Side-chain swaps in a minibinder designed against FlgN

The binder covered a long, mostly helical surface of the flagellar protein FlgN from Planococcaceae, where leucines and other nonpolar residues lay among charged and polar side chains. The design, a minibinder of 84 residues, met this surface mainly through its first and third helices. Nothing was measured at the bench: every structure was computed, and each effect was judged from a model's score for the predicted interface.

Target sequence: MSEQGTTMLHYMSELLDVAQKKQQAIVNREVTELDLLNKQEITLLKQLSQFERQSLTEVSEDVGSELVRYQLALREQLKVNEELLRDALQFTQHMLSQLTEQNDSPGYQPRQAQVQSRPMAFDHKA

Starting binder sequence: MSKKRKKYAKKVRKLAKKLIDYGLSDGGPLPDEIIDERIEVMDDLREDPEENKDLADFLKDVYLLVKALATTYGKRELLRRFRR

Modelled complex:
Amino acid sequence: MSEQGTTMLHYMSELLDVAQKKQQAIVNREVTELDLLNKQEITLLKQLSQFERQSLTEVSEDVGSELVRYQLALREQLKVNEELLRDALQFTQHMLSQLTEQNDSPGYQPRQAQVQSRPMAFDHKA
Amino acid sequence: MSKKRKKYAKKVRKLAKKLIDYGLSDGGPLPDEIIDERIEVMDDLREDPEENKDLADFLKDVYLLVKALATTYGKRELLRRFRR
């Protein structure tokens, strides 16, 4: 009985953990890590989709209550992540409009760049 | 400096604007047209890979941010259905 419920709770817990890690990746501008975490989320959602509505009606009331708790926590985390992603895009939009007014290049630097000037150079010979 | 660099930058700027506008519109998954345009622009940037590295990195970052936002919206709708 509760083996399916326990598996559902496990996937929900992992999904919340991944969503929390996505928040950190967005805040830290770790875009490649964000993409990896997105793929993990998709995999977990596919696993959860195997538990159709019929399975949900067969879980105990205790398991159902825990699933609702996780679902609500996850919804709030996804809302936070969405807002952070929108802020990041709006910042990029602002940078892009300033580029149009000031020079021919975006001048984009990774968040960890220490030196912003680059010489005109061949590959590794420069 | 070069005319080619200006052309590359203009293509990247136009596509980045499309991506950001789409991401902020809550439109869902990226349309195939935009995905194809990204591929074409990235291919153009590979003509001068060292000189265009910054443009390629910028476009990649914008694309991944927009993709993540589009995926988050879809995941929220899936969770709504899951809850019944």

Each mutant was compared with the parent sequence, meaning the best design up to that point. Residues of FlgN are always marked as the target's, and all others belong to the binder.

The first mutant combined R5L, E51F and K67Q. On the third helix, K67 had formed a salt bridge with target D35, while R5 grazed target S105 and P106 and E51 had no lasting partner. The swaps were predicted to impair binding severely. The binder shifted, Q67 only brushed target N38, and L5 and F51 made no stable contact. Losing the charge pair was a plausible cause, though it was not tested alone.

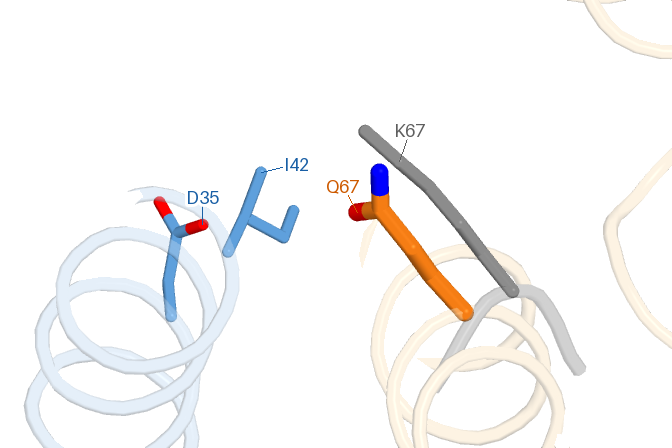
K67Q near target D35 and I42, with the old side chain in gray, the new one in orange and target residues in blue. Here and below, any dashes link polar atoms that lie close in one sampled model; the discussion ignores those that don't recur across predictions.

R13I, L24R and L78E came next. R13 had rested against target L96 and L78 against target L45, while L24 lay among target R86, L89 and Q90 and hydrogen-bonded to that arginine through its backbone. This mutant was expected to be a much weaker binder. It could not be placed reliably on the target, so its contacts were unknown. Putting charges where leucines had met nonpolar surface may have been costly, particularly with an arginine beside target R86.

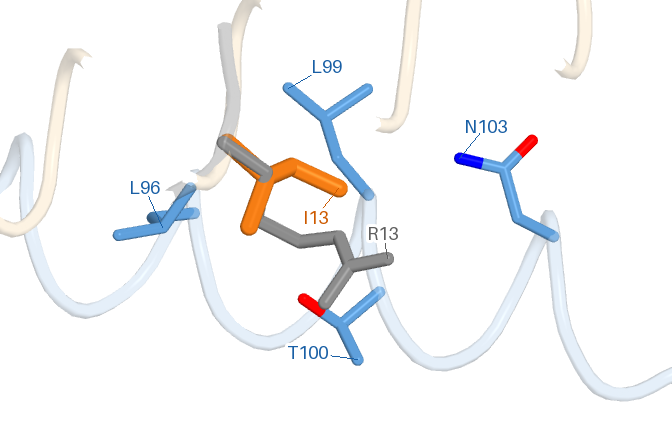
R13I with target L96, L99, T100 and N103.

D26N, V66I and R83V altered a loop aspartate near the like-charged target E82, a valine against target L89, and an arginine touching target Q71 close to target R75. The result was inferior by the score. I66 and V83 kept the contacts with target L89 and Q71, and N26 skimmed target R86. Since unfavorable charge pairings had been removed, the contacts offered no clear explanation.

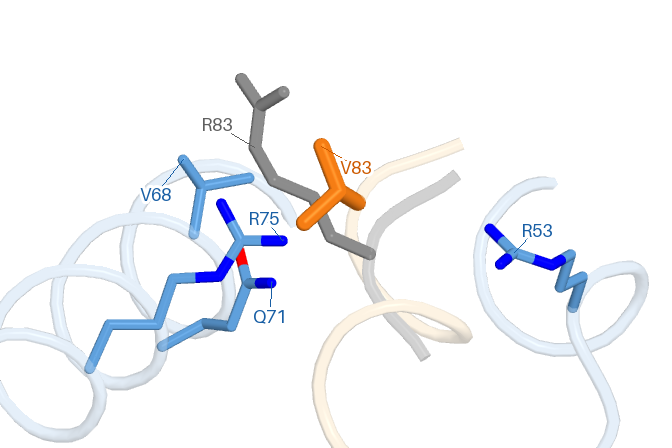
R83V with target R53, V68, Q71 and R75.

In the mutant carrying E50R and T71I, the old glutamate had lacked a regular partner and the threonine had touched target I42. The pair was predicted to diminish binding. R50 stayed unengaged, I71 lay against target N38 instead, and R83 lost touch with target Q71. Isoleucine, which cannot hydrogen-bond through its side chain, may have suited a polar neighbor poorly.

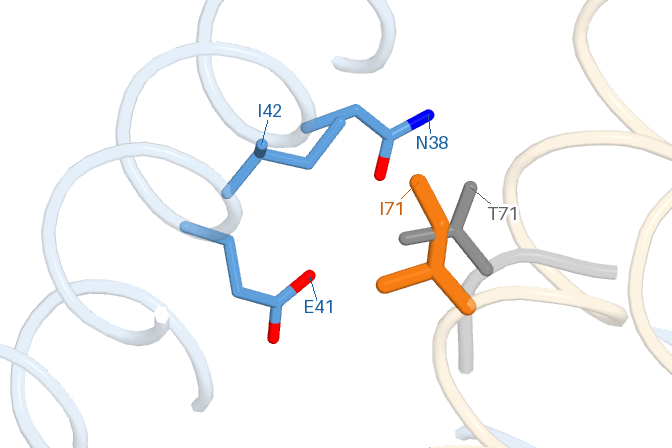
T71I with target N38, E41 and I42.

D54S and L64V replaced an aspartate that grazed target S105 and a leucine lying against target V31 and D35. Together they were expected to enhance affinity, and both entered the parent sequence. V64 kept those neighbors and added target L34, whereas S54 made no lasting contact. The shorter, branched side chain may have fitted this patch more closely, but the gain could not be assigned to either swap.

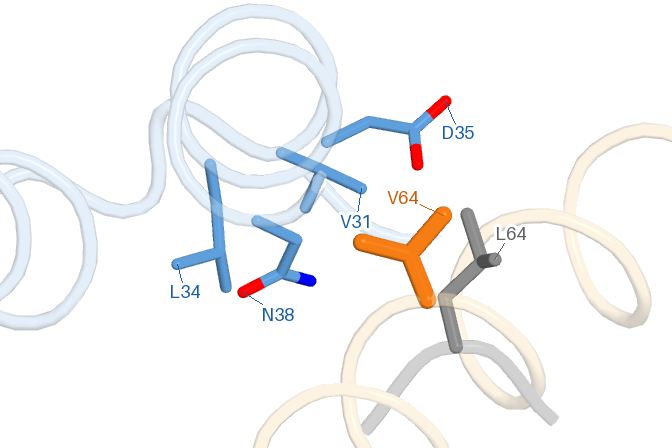
L64V with target V31, L34, D35 and N38.

E51D, S54N and A68F changed two residues that were free of the target and an alanine nestled against target L34 and L85. A large reduction in affinity was expected. D51 and N54 remained free, but F68 reached target K22, N38 and L85, the binder moved, and both positions 64 and 68 lost target L34. The ring was probably too bulky for the space the alanine had filled.

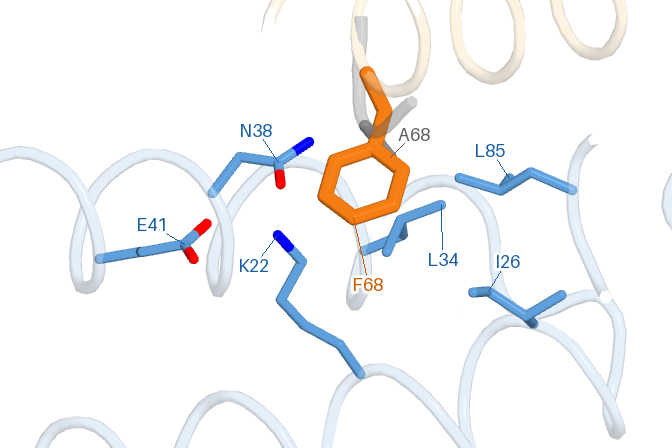
A68F with target K22, I26, L34, N38, E41 and L85.

D57A removed a charge with no steady partner, and V64L restored leucine where valine had touched target V31, L34 and D35. Predicted binding was essentially unchanged, so the parent sequence stood. L64 gave up target L34, while K60 gained a hydrogen bond to target T32. Position 64 appeared to accept either side chain, which cautioned against crediting valine for the earlier gain.

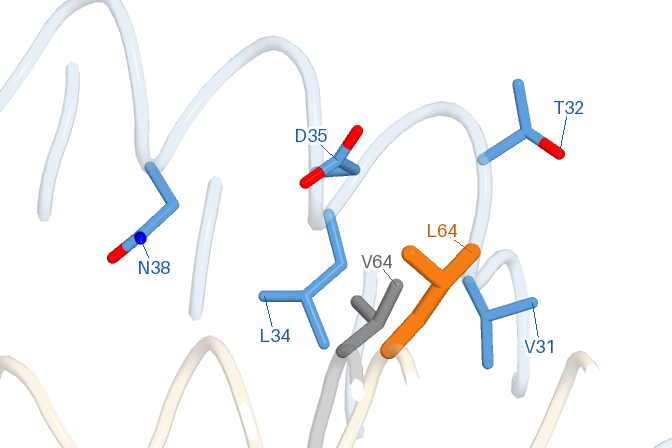
V64L with target V31, T32, L34, D35 and N38.

G23W and R84M involved residues that had only brushed the target, the first-helix glycine at target R86 and the terminal arginine at target V68. The mutant was far inferior by the score. M84 remained marginal, while W23 pressed against target E82 and R86. The binder shifted, losing hydrogen bonds from D21 to target Q93 and from the L24 backbone to target R86, as well as I20's contact with target T92. The tryptophan had probably wedged the first helix away.

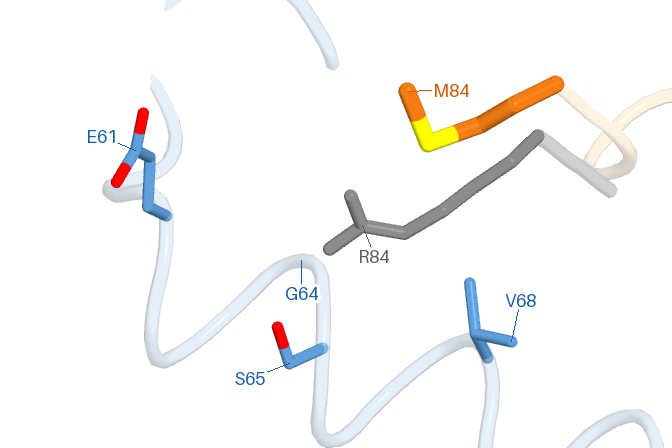
R84M with target E61, G64, S65 and V68.

D26S, V62I and F82K were then combined. D26 had formed a salt bridge with target R86, V62 had skimmed target T92, and F82 had sat among target M8, M12, L56, L67 and Q71. A weaker binder was expected. In the shifted complex, S26 had no partner, I62 met target T92, and K82 touched only target E52. Leaving a largely hydrophobic pocket unfilled seemed the likeliest cost, though the lost salt bridge may have contributed.

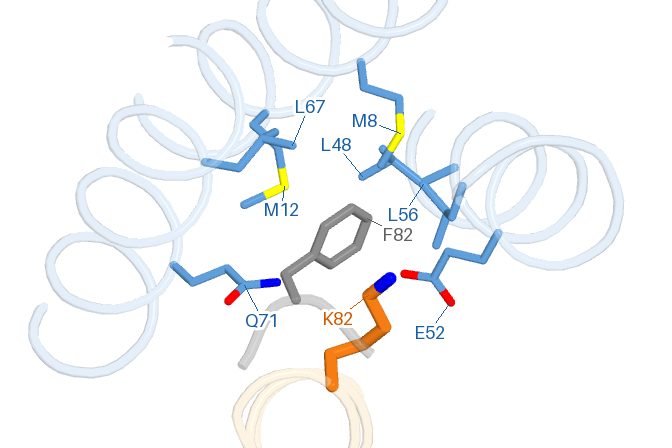
F82K with target M8, M12, L48, E52, L56, L67 and Q71.

Another mutant carried K6Y, V62H and R76M. K6 had been clear of the target, V62 had lightly touched target T92, and R76 had paired with target E82. These swaps were predicted to impair binding. Y6 stayed clear, H62 hydrogen-bonded to target T92, and M76 lay along target L78 and K79. The binder moved and lost the first-helix hydrogen bonds to target Q93 and R86, possibly because the larger histidine crowded that helix.

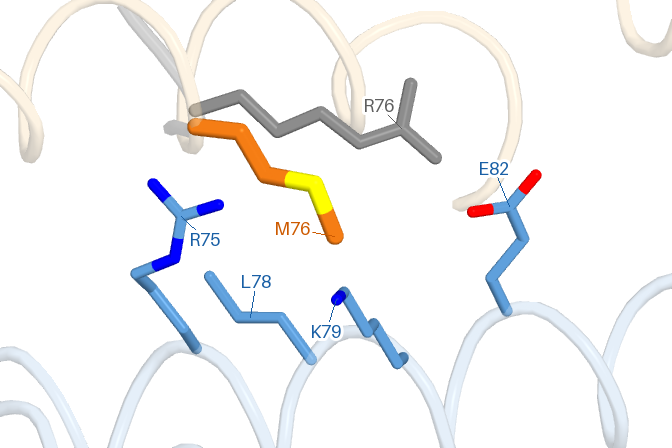
R76M with target R75, L78, K79 and E82.

L69K and R83F replaced a leucine set against target E82, L85 and R86 and an arginine that just reached target Q71. By the score, this mutant was level with the parent sequence and was not kept. K69 retained those neighbors and formed a salt bridge with target E82, but sat near the positive target R86. F83 met target M12, L67 and Q71. As the binder shifted, L24 lost its backbone hydrogen bond, so gains and losses may have canceled.

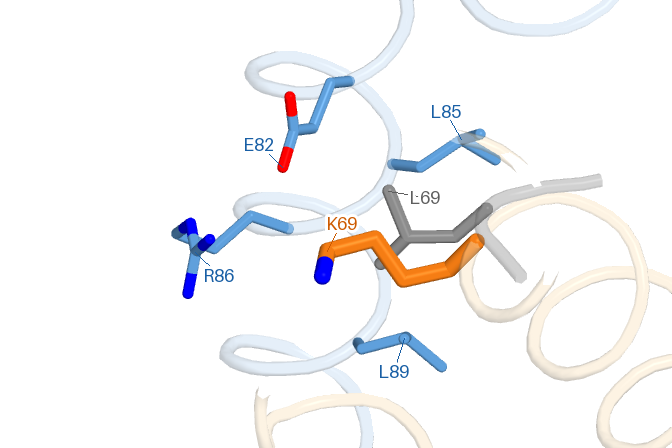
L69K with target E82, L85, R86 and L89.

Before the swaps K17L, K60R and D61E, K17 had grazed target L96, K60 had lacked a stable partner, and D61 had touched target V31. The combination was predicted to boost binding and became the parent sequence. L17 settled against target Q93 and L96. R60 hydrogen-bonded to target T32 and formed a salt bridge with target D35, while E61 paired with target R29. Better nonpolar contact and longer reach toward opposite charges were both plausible contributors.

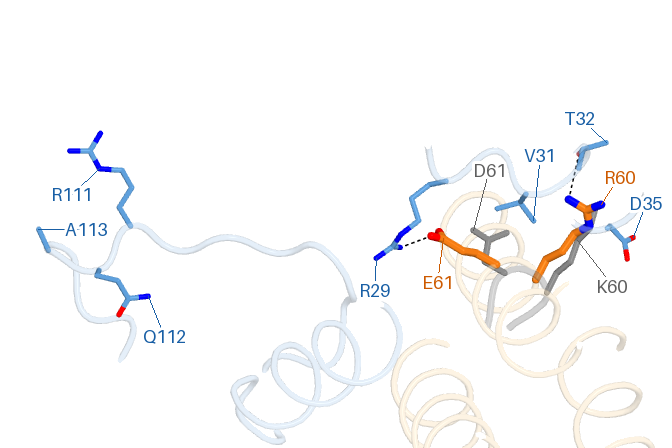
D61E and K60R with target R29, V31, T32 and D35.

K3M, F58Q and K75H followed. K3 had been unengaged, and F58 had lain against target T92 and L96. K75 had touched target L45 and L78 and paired with target E41, but stood near the like-charged target K22. The mutant was superior by the score, and all three swaps were carried forward. M3 made no contact and Q58 only brushed target L96. H75 hydrogen-bonded to target E41 and added target L15 and L74 as neighbors, while T71 gained a hydrogen bond to target N38. A mostly neutral ring may have suited this leucine-rich site while easing repulsion, though it was never tested alone.

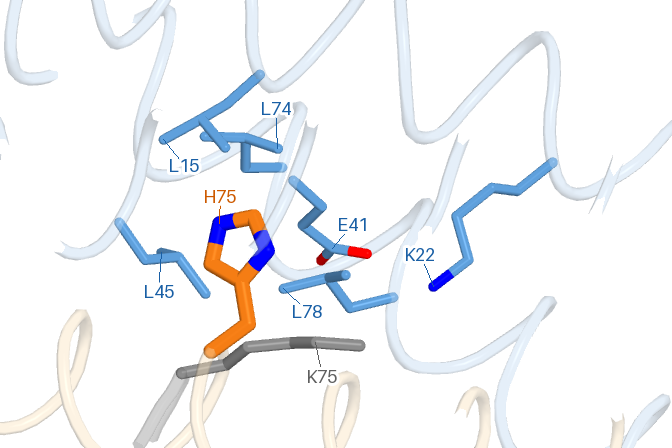
K75H with target L15, K22, E41, L45, L74 and L78.

Y73D, R76L and R83F altered a tyrosine hydrogen-bonded to target R86, an arginine paired with target E82, and an arginine near the positive target R75. No real change in affinity was expected, and the swaps were dropped. D73 formed a salt bridge with target R86 but approached the negative target E82. L76 lay against target R75, L78 and K79, and F83 met target M12, L56, L67 and Q71. The R76 salt bridge thus seemed dispensable, at least alongside these new contacts.

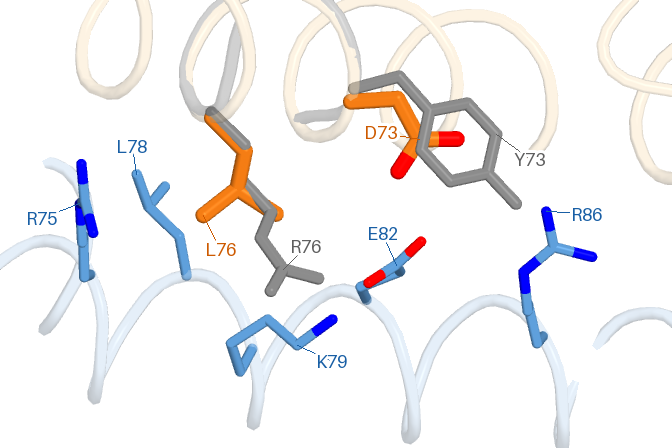
R76L and Y73D with target R75, L78, K79, E82 and R86.

A9M and L78F enlarged an alanine with no steady contact and a leucine resting on target L48 and S49. The mutant was expected to bind about as well as the parent sequence, which was retained. M9 reached target D104, and F78 added target L45 to the leucine's contacts. This site apparently had room for a ring without rewarding it.

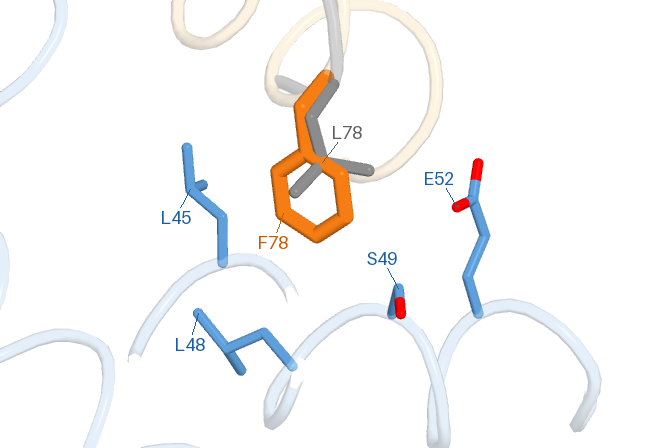
L78F with target L45, L48, S49 and E52.

R60K, E61K and L78Y replaced the partners of target D35 and R29, together with the leucine against target L48 and S49. The score barely moved, and the parent sequence stayed. Both lysines touched target V31 without forming salt bridges, and Y78 covered target L45, L48 and S49. Those charge pairs may therefore have mattered less than they first appeared to, unless the tyrosine offset their loss.

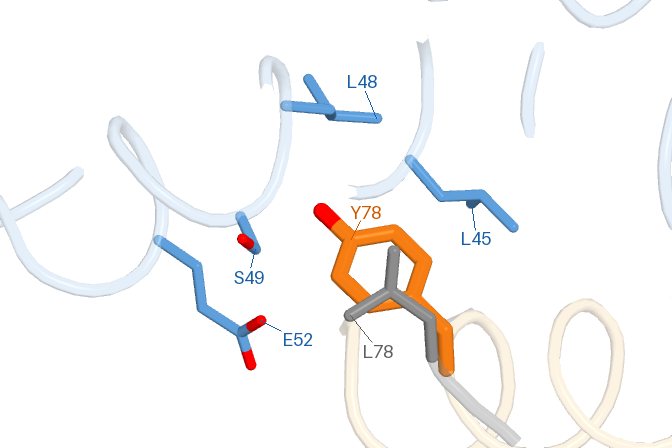
L78Y with target L45, L48, S49 and E52.

The best design overall carried K3M, K17L, D54S, F58Q, K60R, D61E, L64V and K75H. Its interface was predicted with confidence, and it was expected to be a much stronger binder than the starting design.

Final binder sequence: MSMKRKKYAKKVRKLALKLIDYGLSDGGPLPDEIIDERIEVMDDLREDPEENKSLADQLREVYVLVKALATTYGHRELLRRFRR

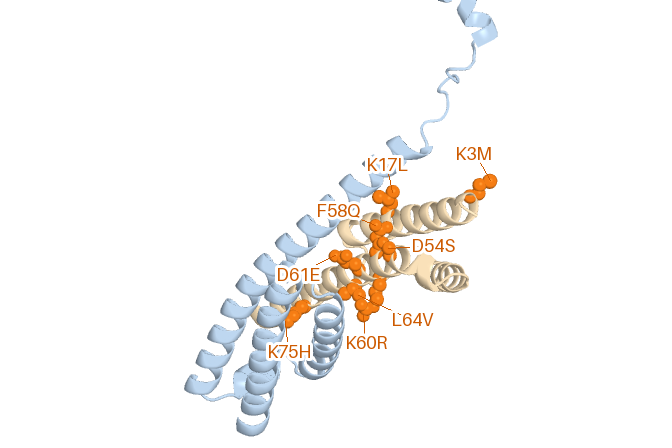
The whole final complex, with the target in pale blue, the binder in pale orange and side chains that differ from the start as orange spheres.

Taken together, the predictions favored a binder that laid nonpolar side chains along the target's helices and flanked them with polar partners, although the grouped swaps left each residue's share uncertain. On the first helix, L17, I20 and L24 covered the stretch from target R86 to L96, with D21 hydrogen-bonded to target Q93. On the third, the favored pattern was valine or leucine at 64 and a small residue at 68 near target L34, lysine at 67 opposite target D35, and threonine at 71 beside target N38. It continued with histidine at 75 between target E41 and the surrounding leucines, leucine or an aromatic ring at 78, and phenylalanine at 82 in the pocket of target M8, M12 and L56. The salt bridges at 60, 61 and 76 appeared replaceable. The predictions argued against bulky rings at 23 and 68, charges at 24, 78 and 82, and changes that cost the first helix its hydrogen bonds to both target R86 and Q93.